Side-chain variation in a minibinder against glucosamine 6-phosphate N-acetyltransferase

A tyrosine on a strand near the N terminus marks this site on glucosamine 6-phosphate N-acetyltransferase from Saccharomycetales. Around it lie loops bearing acidic residues and one face of a helix.

Target sequence: MSGLPDGFYIREIELQDYEGVKLTLKNLTVVEPLTKQSFENVVTFWKTQLVRNTIKTYNVYVIVHLDNEGREDGIAAVGTLFLEQKLIHGGGLVGHIEDISVSENYQGKSLGKHLIAHLSNVGRDAGCYKVILDCAEKNIGFYEKCGYKRAAIEMDKRF

Starting 87-residue minibinder: GRPVTERERRNAREMRRRLLRDTGYRDVEVELDEERILTVTFRDRRRHGRLSPGERDRLRRKLLLEVALAMNRVGPFQARRIEVVLE

This is the structural model for those sequences.
Amino acid sequence: MSGLPDGFYIREIELQDYEGVKLTLKNLTVVEPLTKQSFENVVTFWKTQLVRNTIKTYNVYVIVHLDNEGREDGIAAVGTLFLEQKLIHGGGLVGHIEDISVSENYQGKSLGKHLIAHLSNVGRDAGCYKVILDCAEKNIGFYEKCGYKRAAIEMDKRF
Amino acid sequence: GRPVTERERRNAREMRRRLLRDTGYRDVEVELDEERILTVTFRDRRRHGRLSPGERDRLRRKLLLEVALAMNRVGPFQARRIEVVLE
């Protein structure tokens, strides 16, 4: 099945999503301190960022759950596609998938796979010649099922 | 904005067919624009004109659930937002 499970849908992140996104991201890393104002500042910043003056640089999506009355009652997943303008490949674009998290309350529904597929398609349709991501070794199998393959190793330097 | 693909237009037409069948409405429009807003318009002016604002909000939410179900069955849209409109 190519669609999400019943009761879920994907949309871009919105200002009202602060509490749900904060909770969902805590499964991934340290989120605190993140105030509502800081969240709104970041989301507003994202809306103004363009590559090539026309293409959204930040494409941040959530999977939301709808109750049986059609009300949004949870943020089930969140993820980012960031577009990088390169000189190589004829001034090409590379998509970066970042900060994927699925809420503990919504595990076991393949939501991560659906979100990755959505973001990959956003990158492809924006004209990216590839979409890349980094992951922990334990998650390689998951991303391979999403159509990704091992390419390189992330190196970091902490400050 | 990204231009709407022919696949997306086909998916919108199929979504319309499903919504007509599954909601009982006789007039539904499904449109994805270049700003990537998926707008689904349910037309029944007599019925909708008799609703209070609260009743209209409840109906819109119930129809959003039907729209999400239809979208998940039909295929991918690259929508930033879904808007349900009652006319």
């Amino acid at each position: 099945m190519s669609g999400l499970p019943d009761g879920f849908y994907i949309r871009e992140i919105e200002l009202q999503d602060y509490e749900g996104v904060k909770l969902t991201l805590k499964n991934l890393t340290v989120v605190e301190p993140l105030t509502k104002q800081s969240f709104e500042n970041v989301v507003t910043f994202w809306k103004t960022q363009l590559v090539r003056n026309t293409i959204k640089t930040y494409n941040v999506y959530v999977i939301v759950h709808l109750d049986n009355e059609g009300r949004e009652d949870g943020i089930a997943a969140v993820g980012t596609l960031f577009l990088e303008q390169k000189l190589i490949h004829g001034g090409g674009l590379v998509g970066h998938i970042e900060d994927i998290s699925v809420s503990e309350n919504y595990q076991g529904k393949s939501l991560g796979k659906h979100l990755i597929a959505h973001l990959s398609n956003v990158g492809r349709d924006a004209g990216c010649y590839k979409v890349i991501l980094d992951c922990a070794e334990k998650n390689i199998g998951f991303y391979e099922k999403c159509g990704y393959k091992r390419a390189a190793i992330e190196m970091d330097k902490r400050f | 904005g990204r231009p709407v693909t022919e696949r997306e237009r086909r998916n919108a037409r199929e979504m319309r067919r499903r919504l007509l069948r599954d909601t009982g409405y006789r007039d539904v429009e499904v449109e994805l624009d270049e700003e990537r807003i998926l707008t689904v318009t349910f037309r029944d002016r007599r019925r909708h004109g008799r609703l209070s604002p609260g009743e209209r909000d409840r109906l819109r939410r119930k129809l959003l659930l039907e729209v999400a179900l239809a979208m998940n069955r039909v295929g991918p849209f690259q929508a930033r937002r879904i808007e349900v409109v009652l006319e």

All structures and effects on binding described here come from computation, and none from experiment. Each step mutates the parent sequence, the best design so far, which is replaced only when a variant outranks it.

(1) R73W/R80N alters two binder arginines: Arg73 in helix 3 forms a salt bridge with target Asp6, and Arg80, in a loop, forms another with target Glu12. The variant is predicted to bind far worse. It cannot be placed reliably on the target. Losing the charge pairs is a plausible cause, although the two effects cannot be separated.

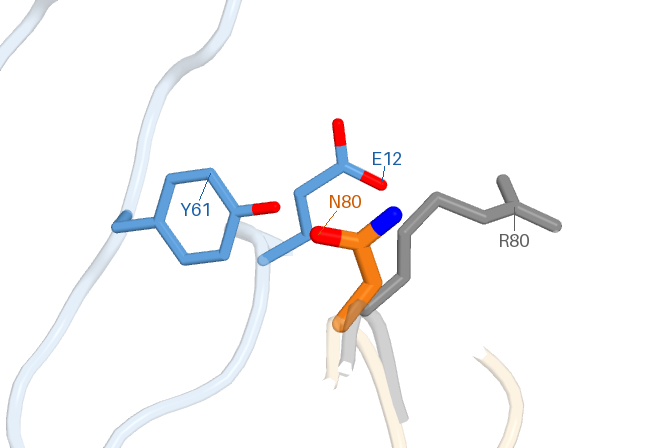
R80N, with the variant laid onto the earlier pose, shows the old side chain in gray, the new in orange and target Glu12 and Tyr61 in blue. Dashes in these pictures mark polar contacts in a single prediction; some don't hold up in repeat predictions, and the text doesn't count them.

(2) A68G removes a helix 3 methyl group that only grazes target Phe8, Tyr9 and Leu66. Predicted affinity falls sharply. No dependable pose emerges; glycine may destabilize the helix or leave a gap against the target.

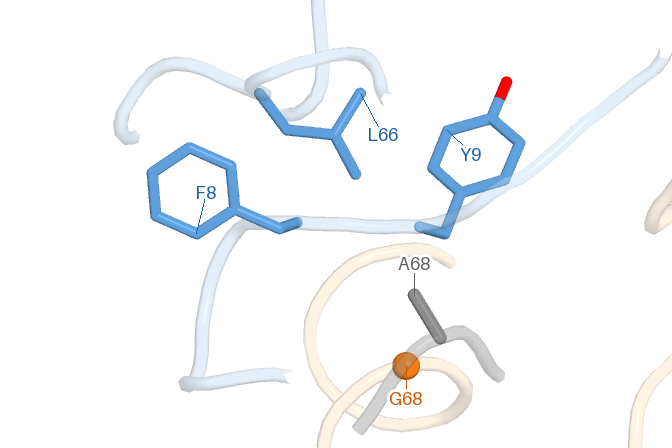
A68G is shown beside target Phe8, Tyr9 and Leu66.

(3) L64R puts a charge in helix 3 where leucine rests against target Leu66. The modelled interface deteriorates. The variant's placement is uncertain, but arginine probably makes a poor partner for this nonpolar side chain.

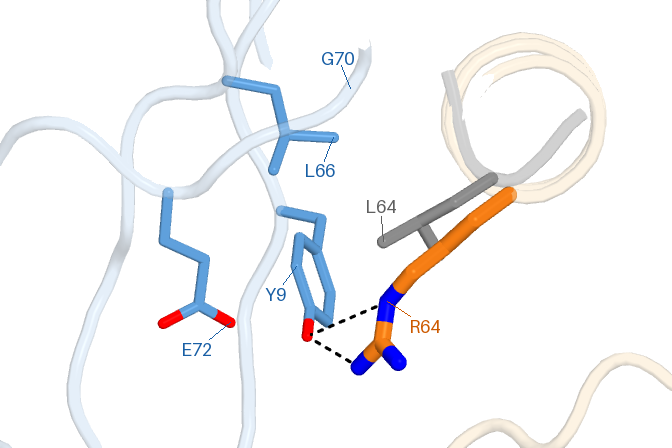
L64R appears with target Tyr9, Leu66, Gly70 and Glu72.

(4) Q78F replaces a loop glutamine that touches target Asn121 and hydrogen-bonds to the Val122 backbone and Asp125. Predicted affinity is about the same, and the parent sequence stays. Phenylalanine lies against target His118, Asn121, Val122 and Asp125, so wider packing may offset the lost hydrogen bonds, though contacts also shift elsewhere.

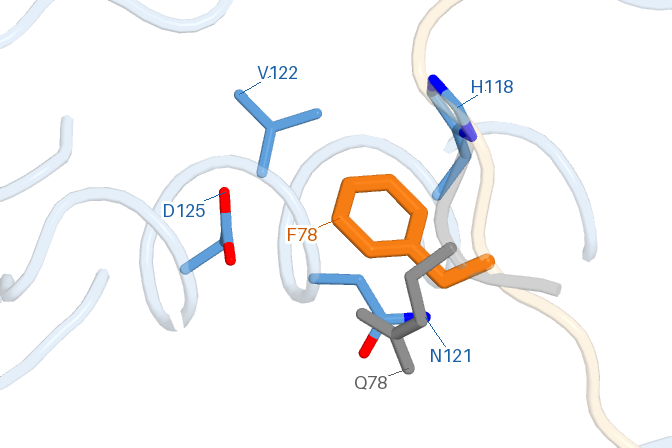
Q78F, with the old binder laid onto the new pose, is shown by target His118, Asn121, Val122 and Asp125.

(5) A79I enlarges a loop residue that scarcely reaches target Ile10, Arg11 and Tyr61. The modelled interface improves greatly, and the variant becomes the parent sequence. Ile79 packs against target Tyr9 and Arg11 and takes over from binder Arg80 a backbone hydrogen bond with target Glu12. The branched side chain probably fills space along the strand that alanine leaves empty.

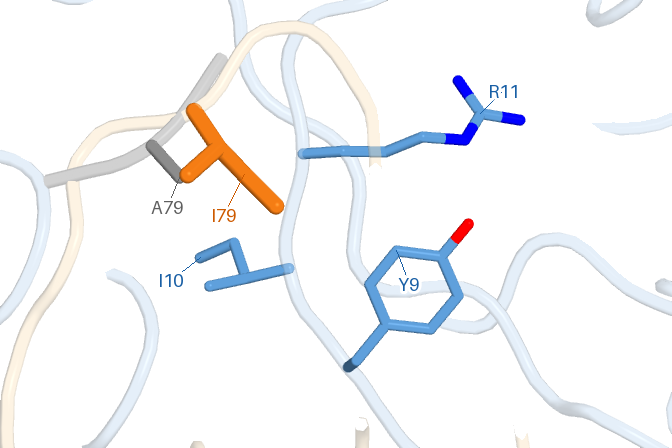
A79I is drawn with target Tyr9, Ile10 and Arg11.

(6) N72M/Q78Y changes two binder amides. Asn72 in helix 3 touches target Leu4 and hydrogen-bonds to the Phe8 backbone, while Gln78 engages target Val122 and Asp125. Predicted binding is far worse, with no reliable pose. Since position 78 tolerates an aromatic ring in step 4, suspicion falls on methionine, which cannot reproduce the amide's hydrogen bond, but neither mutation is isolated.

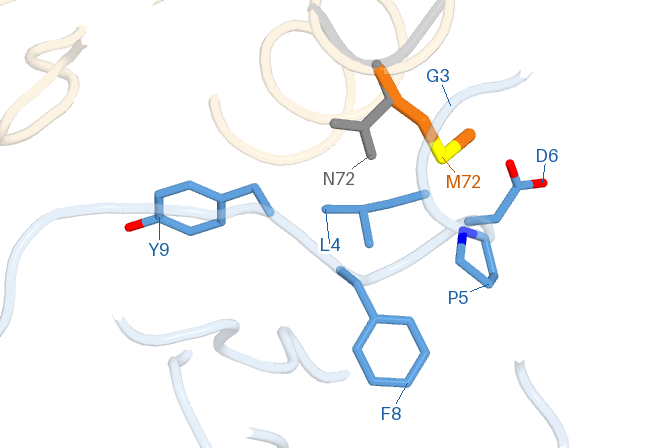
N72M, laid onto the earlier pose, is shown near target Leu4, Pro5, Phe8 and Tyr9.

(7) L65F exchanges a helix 3 leucine lying against target Leu66, Asn68 and Gly70. Predicted affinity falls. The ring instead meets target Gly7, Leu66 and Asp67, and binder Arg61 loses a hydrogen bond to the backbone of target Glu69. A rigid ring may fit this loop less well than an aliphatic chain.

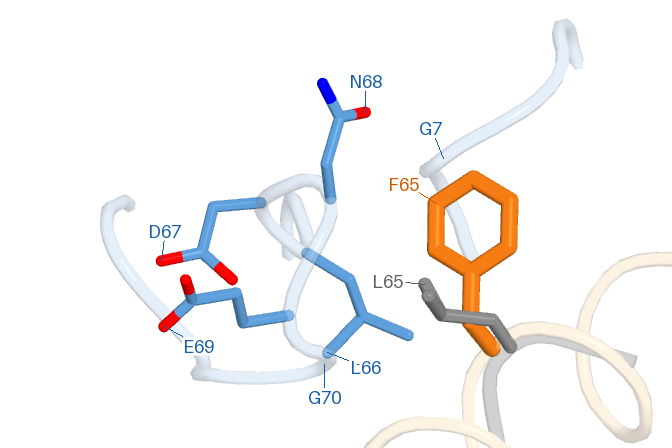
L65F appears with target Gly7 and the loop from Leu66 to Gly70.

(8) N72A shortens the asparagine that contacts target Leu4 and the Phe8 backbone. The modelled interface deteriorates severely. Alanine only brushes target Gly3 and Leu4, which suggests that the amide's hydrogen bond and packing anchor this end of helix 3.

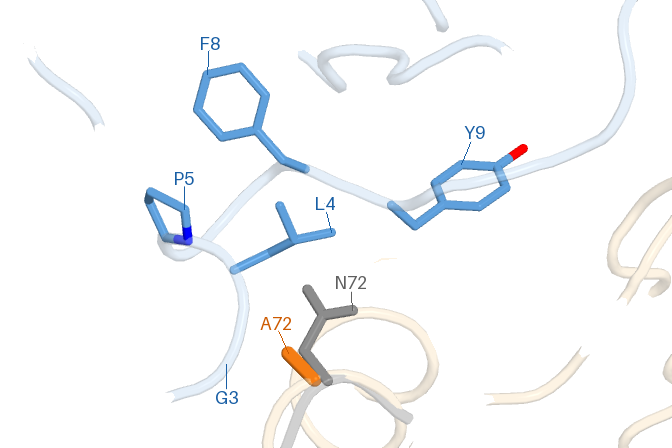
N72A is shown with target Gly3, Leu4, Pro5, Phe8 and Tyr9.

(9) Q78N/I82V trims both Gln78, which contacts target Val122 and Asp125, and Ile82 in strand 3, which rests on target Tyr9. The variant is predicted to bind much worse. Asn78 keeps both contacts, but Val82 loses the tyrosine, and binder Ile79 gives up target Arg11 and cedes its backbone hydrogen bond to binder Arg80. Looser packing along the target strand is a likely cause, though either mutation could contribute.

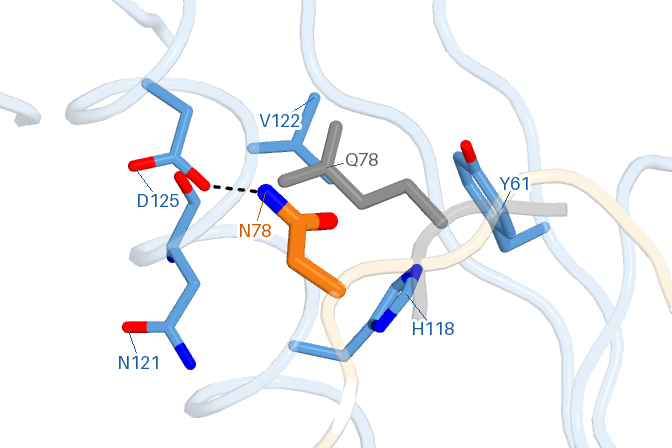
Q78N is drawn beside target Tyr61, His118, Asn121, Val122 and Asp125.

(10) L65R/L69R replaces two helix 3 leucines, the first touching target Leu66, Asn68 and Gly70, the second target Asp6. Predicted affinity rises, and both mutations enter the parent sequence. Arg65 retains the packing and hydrogen-bonds to the backbone of target Leu66 and Asp67, while Arg69 forms a salt bridge with target Asp6. Either or both may benefit from the acidic surroundings.

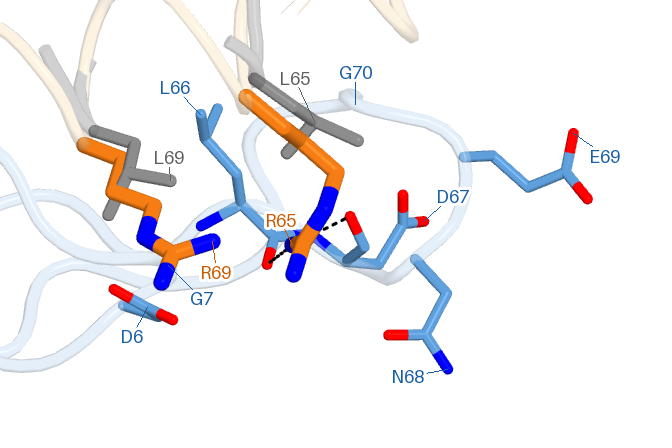
L65R/L69R is shown with target Asp6, Gly7 and Leu66 through Gly70.

(11) N72W/R80N alters the asparagine bonded to the backbone of target Phe8 and the loop arginine resting on target Glu12. Predicted affinity drops steeply, and the binder's position becomes uncertain. Tryptophan probably cannot mimic the small amide, consistent with steps 6 and 8, although R80N may share the blame.

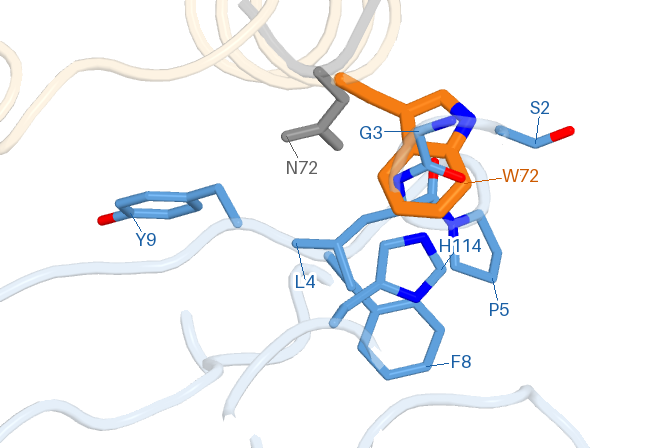
N72W, laid onto the earlier pose, appears near target Leu4, Pro5, Phe8, Tyr9 and His114.

(12) R7Y/R65L replaces a helix 1 arginine lying near target Arg124 and restores leucine where Arg65 bonds to the backbone of target Leu66 and Asp67. The variant is predicted to bind better and becomes the parent sequence. Tyr7 touches and hydrogen-bonds to target Asp125, Leu65 keeps the loop packing, and binder Lys62 gains a salt bridge with target Glu69 and a hydrogen bond to the Asn68 backbone. Trading repulsion for a hydrogen bond plausibly helps, but its share is unresolved.

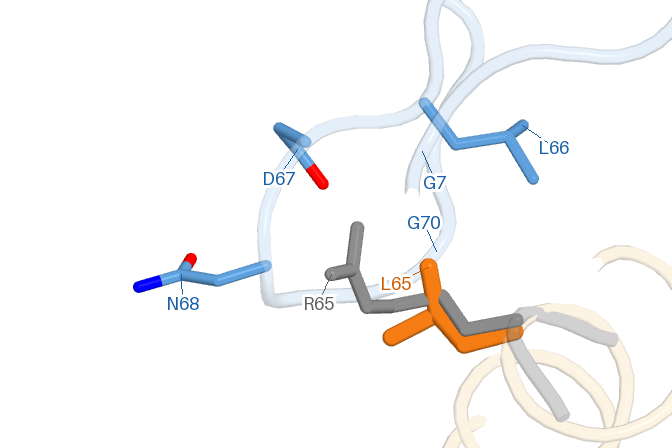
R65L is drawn with target Gly7, Leu66, Asp67, Asn68 and Gly70.

(13) R2N/Q78I changes two loop residues: Arg2, against target Ala126, and Gln78, hydrogen-bonded to target Asp125. The modelled interface deteriorates greatly. Asn2 makes no lasting contact, and Ile78 touches target His118, Val122 and Asp125 without the hydrogen bond. Phenylalanine forgoes that bond harmlessly in step 4, so the loss of Arg2 or the branched shape of isoleucine may matter more.

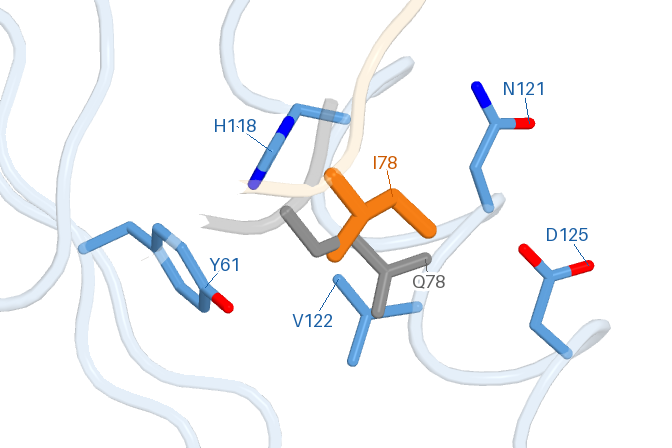
Q78I is shown beside target Tyr61, His118, Asn121, Val122 and Asp125.

(14) V74I enlarges a helix 3 residue that has no persistent contact with the target. Predicted binding is worse. Isoleucine makes none either, yet binder Tyr7 loses its hold on target Asp125, perhaps because altered packing within the binder displaces helix 1.

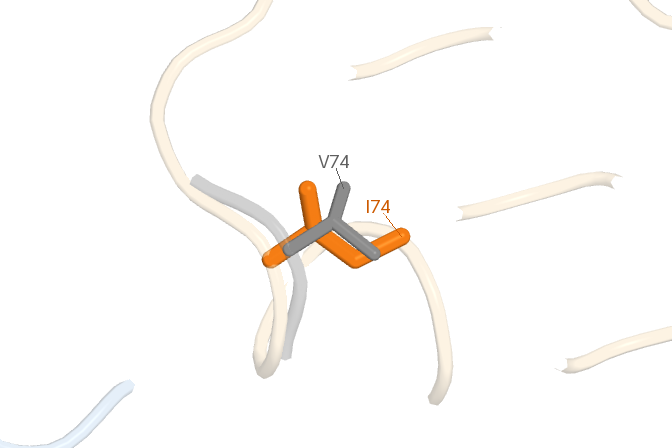
V74I is shown with no target residue close enough to draw.

(15) R2L/M71Q replaces Arg2, which touches target Ala126, and Met71 in helix 3, which lies against target Tyr9. Predicted affinity falls a long way. Neither new residue stays in contact with the target, and binder Tyr7 again loses target Asp125. Reduced nonpolar cover of the target tyrosine and a loosened binder N terminus may both contribute.

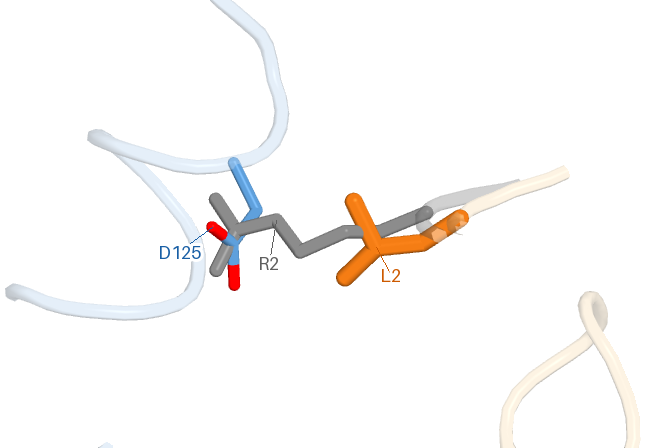
R2L, with the old binder laid onto the new pose, appears with target Asp125.

The best design of the series is that of step 12. It carries R7Y/L69R/A79I relative to the start and is predicted to bind far better, with a confidently modelled interface.

Final sequence: GRPVTEYERRNAREMRRRLLRDTGYRDVEVELDEERILTVTFRDRRRHGRLSPGERDRLRRKLLLEVARAMNRVGPFQIRRIEVVLE

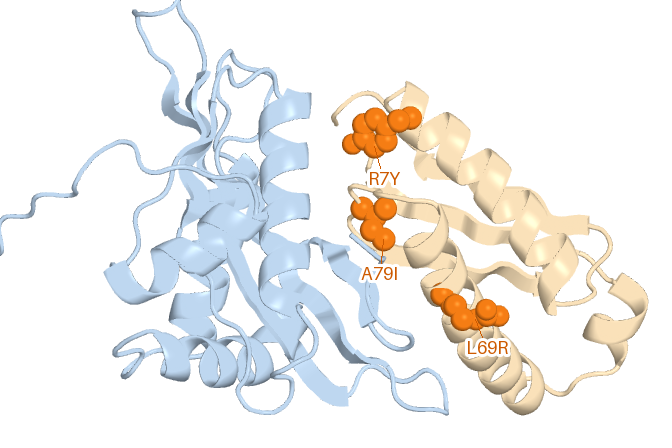
The final complex shows the target in pale blue and the binder in pale orange, with side chains that differ from the start as orange spheres.

The predictions favor a binder that surrounds target Tyr9 with nonpolar side chains, here Ala68, Met71, Ile79 and Ile82, with Ile79 providing the only isolated gain. They also favor asparagine at binder position 72, bonded to the backbone of target Phe8, and leucines at 64 and 65 against target Leu66, although arginine also appears acceptable at 65. Around this core, the target's acidic residues are paired with basic or hydrogen-bonding partners: Asp6 with binder Arg69 and Arg73, Glu12 with binder Arg80, Glu69 with binder Lys62, and Asp125 with binder Tyr7 and Gln78. Phenylalanine serves about equally well at 78.

On the evidence of single mutations, the predictions disfavor glycine at binder position 68, arginine at 64, phenylalanine at 65, alanine at 72 and isoleucine at 74. They also argue for keeping binder Arg2, Met71, Arg73, Arg80 and Ile82, though less firmly, because each is changed only alongside another residue.